# Mutating a minibinder against immunity protein Imm1

The target was immunity protein Imm1 from Actinomycetes.

Target sequence: MSREPVLRATSESGDVILDPSEDALFMMFEDLEAGDSTYLIVESLTDATGQTYAQSARNDDGTYIVEYRDGRPDRHFGADAQDMRTAHSLIAGWACEIPGWREDVTWRPVSF

Starting binder sequence: MRYEGFSRVELIAAAREALRRVRDSASPEARSIYNKAKGNPFFLTRLTPDELRRILAILEAAQ

Predicted structure:
Amino acid sequence: MSREPVLRATSESGDVILDPSEDALFMMFEDLEAGDSTYLIVESLTDATGQTYAQSARNDDGTYIVEYRDGRPDRHFGADAQDMRTAHSLIAGWACEIPGWREDVTWRPVSF
Amino acid sequence: MRYEGFSRVELIAAAREALRRVRDSASPEARSIYNKAKGNPFFLTRLTPDELRRILAILEAAQ
Repeated sequence: MSREPVLRATSESGDVILDPSEDALFMMFEDLEAGDSTYLIVESLTDATGQTYAQSARNDDGTYIVEYRDGRPDRHFGADAQDMRTAHSLIAGWACEIPGWREDVTWRPVSF
Repeated sequence: MRYEGFSRVELIAAAREALRRVRDSASPEARSIYNKAKGNPFFLTRLTPDELRRILAILEAAQ
């Protein structure tokens, strides 16, 4: 039986965590809050195209940008989170498949 | 090529390193990329691996 990782969390500062727990993701968010890193990315490793991921960065005013891509570049969505706890809840919900993350905020398409 | 086999996040890291070397004398294309990345923490992290490789070629040719 293969026990290959299905998620990879990477921070701008270079930390890498395979199959991160909710608590591991929270610690990565603490690095953003402290200004020790500028973003974190969680990728689905089961999508070989690299088009399935969620990510967050802290704004200067203490709010967070949260985004996810749903398999294709034209399916990229973003939301603003008021604080670190909300941003963590969205990323952990996406990563760990906890119900509510999709409905708890208004996601908008992102063009780029 | 130089970035063959790099994952998306490895390409992002390479692009950030290349951006640190952009100078005022760089091509207009390289300076435009620099300004976009400076103004948006997600500029690079929204790109595909192919787009990142294209950006790296521009940044490195200008250096």

All structures, and every verdict on whether binding rose, fell or held, came from computation rather than measurement.

## Trial 1: R8W and V9K

Both mutations lay in the binder's first helix. The starting design, which served as the reference, had no reliable pose, so neither old residue had known contacts. Carrying R8W and V9K, the binder was predicted to bind less well than the reference. Its placement remained uncertain, leaving the loss unexplained.

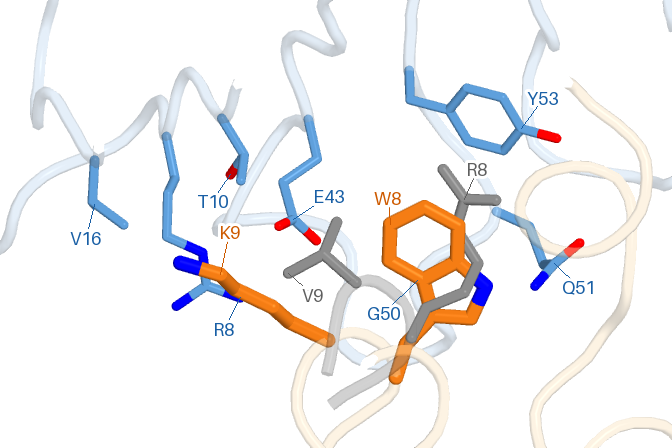
R8W and V9K near target R8, T10, E43 and Y53, with old side chains in gray, new ones in orange and target residues in blue. Throughout, dashed lines are the polar contacts of just the one model drawn; only those that persist from model to model count as bonds in the text.

## Trial 2: I12L and R16Y

Binder I12 and R16, further along that helix, also lacked defined partners. Under I12L and R16Y, predicted affinity moved downward. No dependable pose emerged, and the two effects could not be separated.

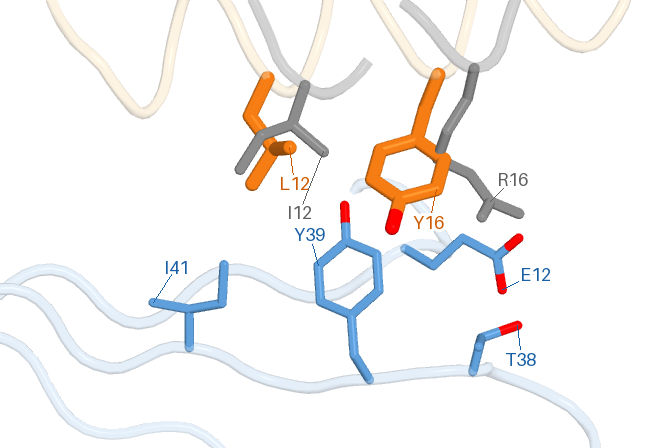
I12L and R16Y with target E12, T38, Y39 and I41.

## Trial 3: R16K and T45Y

This trial paired helix position 16 with loop position 45 of the binder, neither with established contacts. With R16K and T45Y included, the binder was expected to underperform the reference. The model again failed to settle on a pose and offered no explanation.

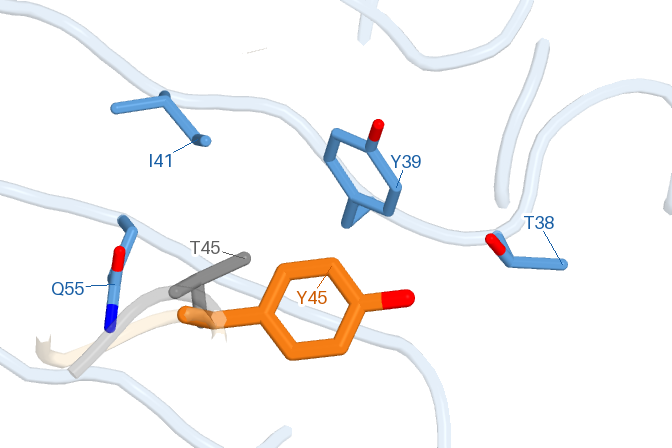
T45Y with target T38, Y39, I41 and Q55.

## Trial 4: S7E

Binder S7 sat in a loop just before the first helix, with no assignable partner. Predicted binding after S7E was about the same, and the mutation was not kept. The glutamate formed a salt bridge with target R8 but also approached the negative target E43, so attraction and repulsion may have cancelled.

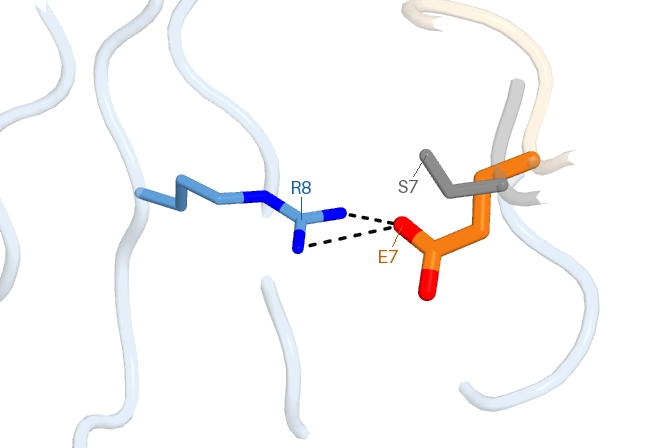
S7E beside target R8.

## Trial 5: R46E

This mutation reversed the charge of binder R46, a loop residue whose contacts were undefined. Carrying R46E, the binder was impaired in modelled binding relative to the reference. It still could not be placed reliably, so no particular contact accounted for the decline.

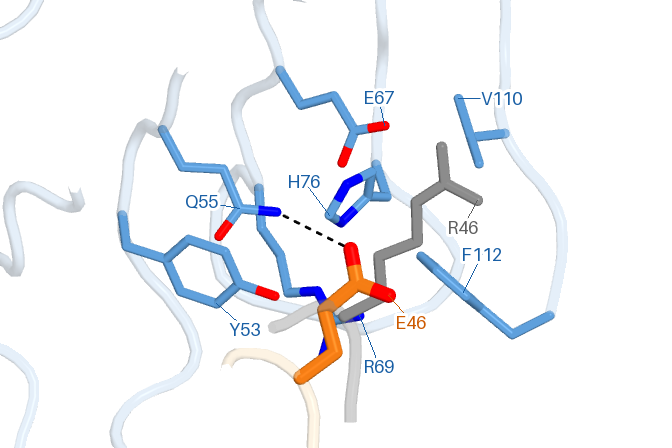
R46E with target Y53, Q55, E67, R69 and H76.

## Trial 6: F42L

Binder F42, in the same loop, likewise had no known partners. Under F42L, predicted affinity moved sharply upward, and this design became the reference. The binder now had a defined pose, with L42 nestled against target Q55, S56, A57, I65 and E67. Leucine is smaller and more flexible than phenylalanine, and probably fitted this strand surface where the rigid ring could not.

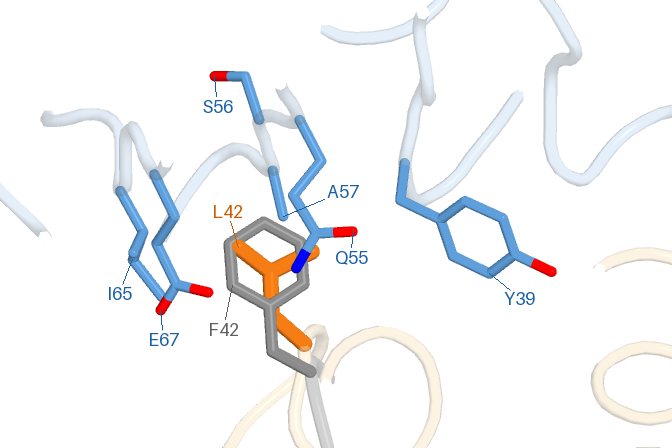
F42L with target Q55, S56, A57, I65 and E67.

## Trial 7: T48D

Binder loop residue T48 only grazed target Q51, R69 and P73. With T48D included, the binder was predicted to outbind the reference by a wide margin, and the mutation joined F42L in the new reference.

The aspartate made a hydrogen bond to target Q51 and a salt bridge with target R69. Turning a marginal contact into a charge pair apparently outweighed the loss of a backbone hydrogen bond between binder T45 and target Y53.

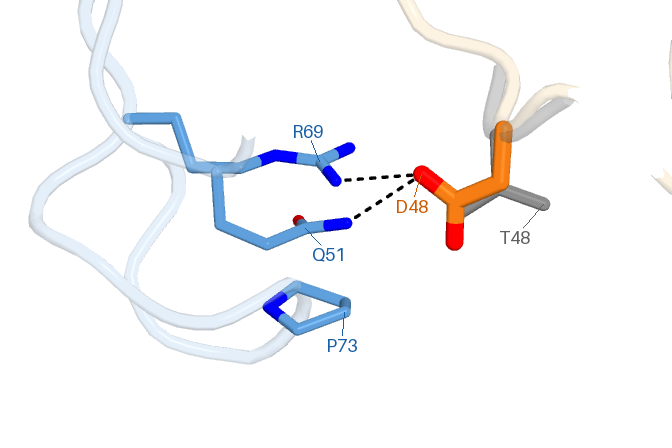
T48D with target Q51, R69 and P73.

## Trial 8: R8Q

In the first helix, binder R8 rested against target Y53. Predicted binding after R8Q was much weaker, and the pose became unreliable. Arginine's long chain and flat, charged tip can lie along an aromatic ring, and the shorter, neutral glutamine may have been unable to provide that support.

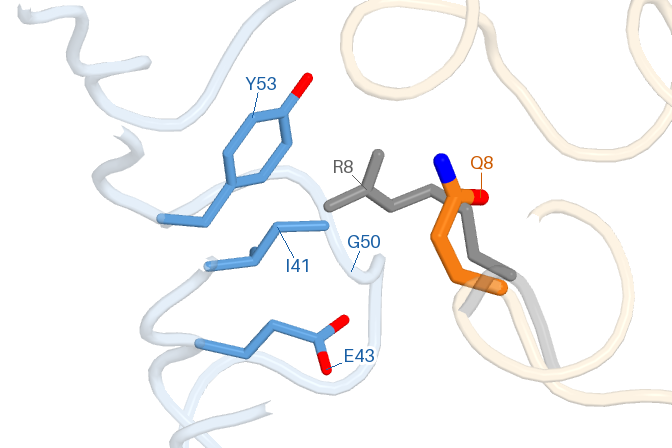
R8Q, overlaid on the reference's pose, with target I41, E43, G50 and Y53.

## Trial 9: R46L

Binder R46 now lay against target E67, H76, V110 and F112, with a salt bridge to E67 and a backbone hydrogen bond to target R69. Carrying R46L, the binder was severely impaired in predicted binding.

Leucine kept the backbone bond and the H76 contact but lost the rest. The site seemed to need both reach and positive charge, which would also fit the earlier decline with glutamate.

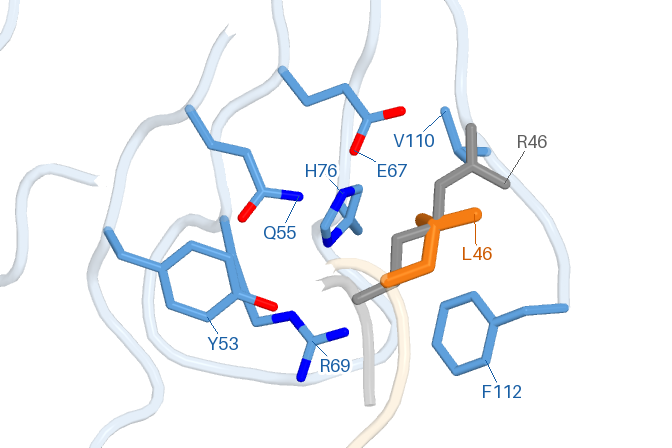
R46L with target E67, R69, H76, V110 and F112.

## Trial 10: D48F

Binder D48 held target Q51 by a hydrogen bond and target R69 by a salt bridge. Under D48F, computed affinity moved steeply downward. The ring leaned on target Q51 and P73, but both polar links vanished, and binder R46 lost its packing against target H76. Nonpolar bulk was evidently a poor substitute for a small acid here.

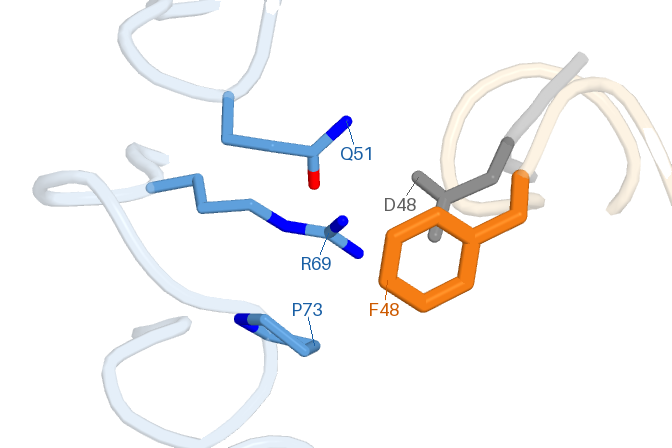
D48F with target Q51, R69 and P73.

## Trial 11: A14V

Binder A14, in the first helix, had no persistent contact with the target. With A14V included, the binder was expected to track the reference closely, and the mutation was not retained. Valine made no lasting contact either, which probably explained why the extra bulk mattered so little.

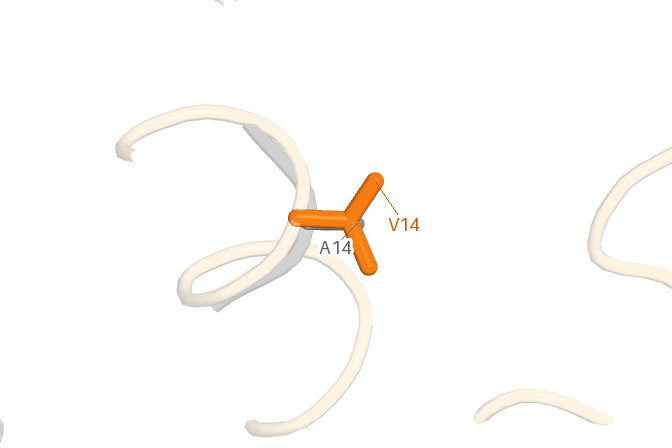
A14V, with no target residue close enough to be drawn.

## Trial 12: I12M and R16I

Binder I12 and R16 both touched target Y39. R16 also lay against target E12, forming a salt bridge with it, and hydrogen-bonded to target T38. Predicted binding after I12M and R16I was far weaker, and the binder lost its defined pose. Disturbed packing around Y39 was a plausible cause, but this trial could not assign it to either mutation.

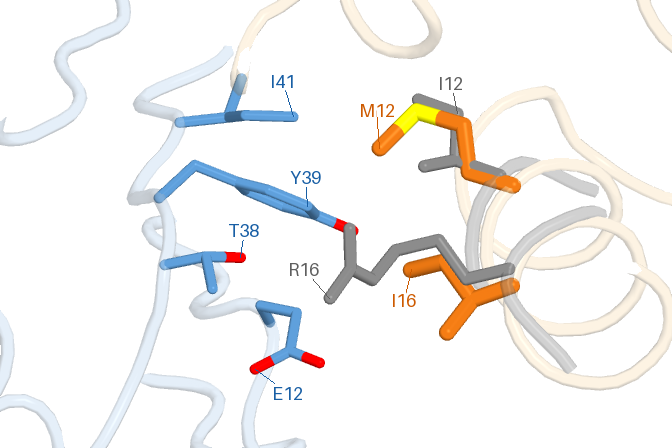
I12M and R16I with target E12, T38, Y39 and I41.

## Trial 13: R16M

Here binder R16, with its links to target E12, T38 and Y39, was replaced alone. Carrying R16M, the binder was essentially unchanged in predicted binding, and the reference stayed as it was. Methionine packed against target T38 and Y39 without the salt bridge or hydrogen bond. Those polar links therefore seemed dispensable, perhaps because water competes well for exposed charges.

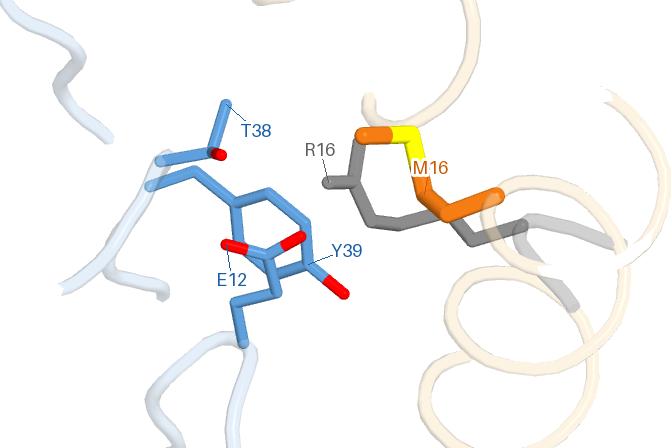
R16M with target E12, T38 and Y39.

## Trial 14: R46Q and D48G

Binder R46 and D48 supplied the loop's salt bridges to target E67 and R69, along with the neighboring packing and hydrogen bonds. Under R46Q and D48G, modelled affinity fell a long way, and no trustworthy pose remained. Removing both charges was the likely cause, consistent with trials 9 and 10, although each mutation's share was unknown.

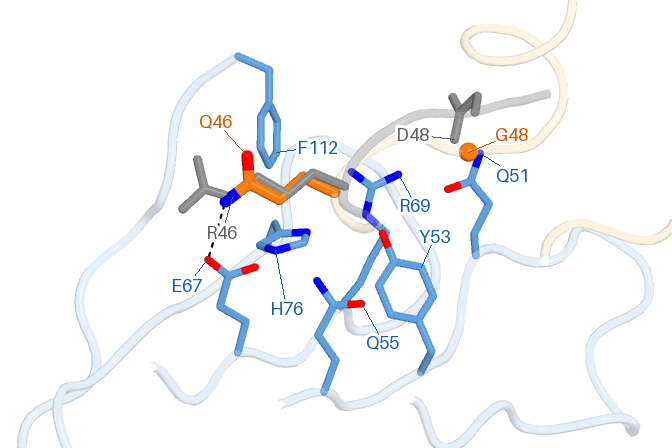
R46Q and D48G with target Q51, E67, R69, H76 and F112.

## Trial 15: I12F

Binder I12 sat against the ring of target Y39. With I12F included, the binder was predicted to fall far short of the reference, and its placement became uncertain. The larger ring may have crowded the site. Leucine and methionine had also appeared in weaker designs, suggesting that isoleucine's particular shape mattered, though neither was tested alone.

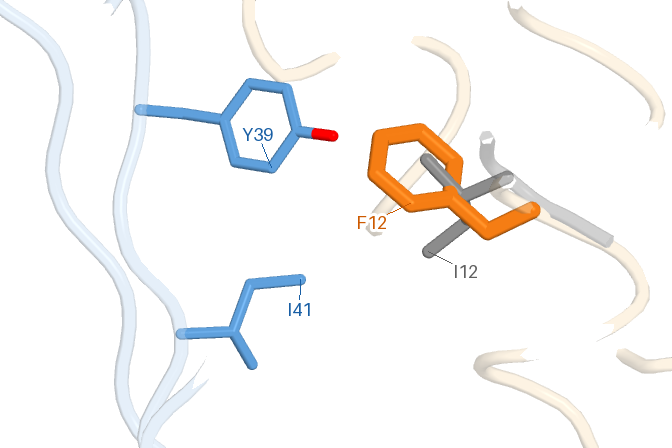
I12F with target Y39 and I41.

## Trial 16: R16G and N40D

Binder R16 contacted target E12, T38 and Y39, while binder loop residue N40 just brushed target I65. Predicted binding after R16G and N40D was stronger, and both mutations were kept.

Neither new residue touched the target steadily, so their own contacts did not explain the gain. However, binder T45 regained its backbone hydrogen bond to target Y53, suggesting that the loop had settled a little differently. Neither mutation could be credited individually.

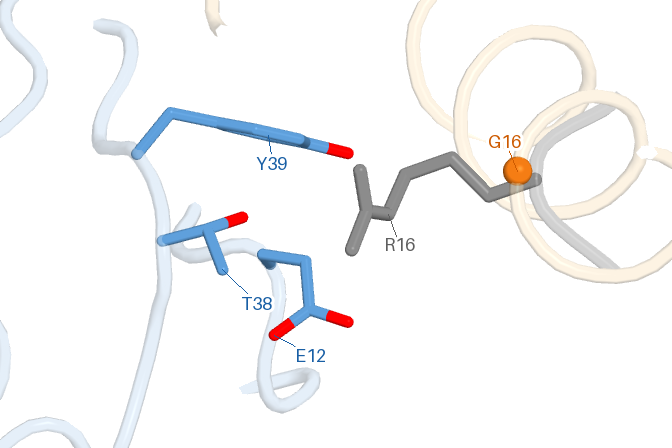
R16G with target E12, T38 and Y39.

## The resulting design

The best design combined F42L, T48D, R16G and N40D. It had a confidently modelled interface and was predicted to bind far better than the starting binder.

Final binder sequence: MRYEGFSRVELIAAAGEALRRVRDSASPEARSIYNKAKGDPLFLTRLDPDELRRILAILEAAQ

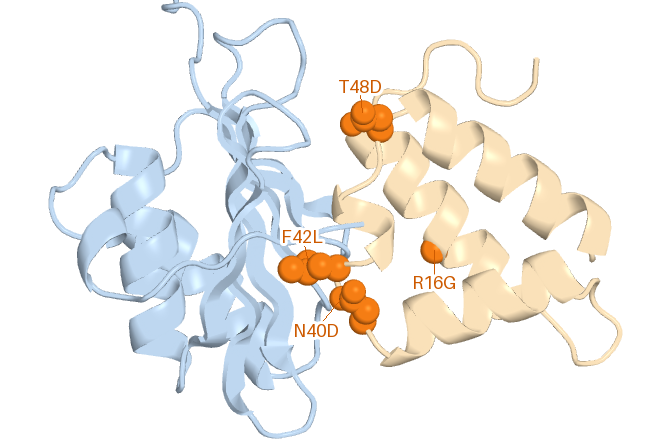
The whole final complex, with the target in pale blue, the binder in pale orange and side chains that differ from the start as orange spheres.

## What Imm1 wanted from a binder

The predictions favored a binder loop laid across the target's strands. Position 42 suited a medium-sized aliphatic side chain, leucine, against target Q55, S56, A57, I65 and E67. Position 46 called for a long, positive arginine, pairing with target E67 and reaching H76, V110 and F112. Position 48 suited a small acid facing target Q51 and R69. Binder P41 added packing on target A57 and I65, while binder T45 lay on target Y39 and I41 and hydrogen-bonded to Y53 and Q55, although neither was tested alone.

In the first helix, the models favored keeping arginine at position 8 against target Y53 and isoleucine at position 12 against target Y39. Binder V9 touched target T10, but its importance was not isolated. Position 14 tolerated valine, and position 16 did not need its salt bridge.

The predictions argued against phenylalanine at binder positions 12, 42 and 48, against glutamine at 8, and against removing the loop's charges at 46 or 48.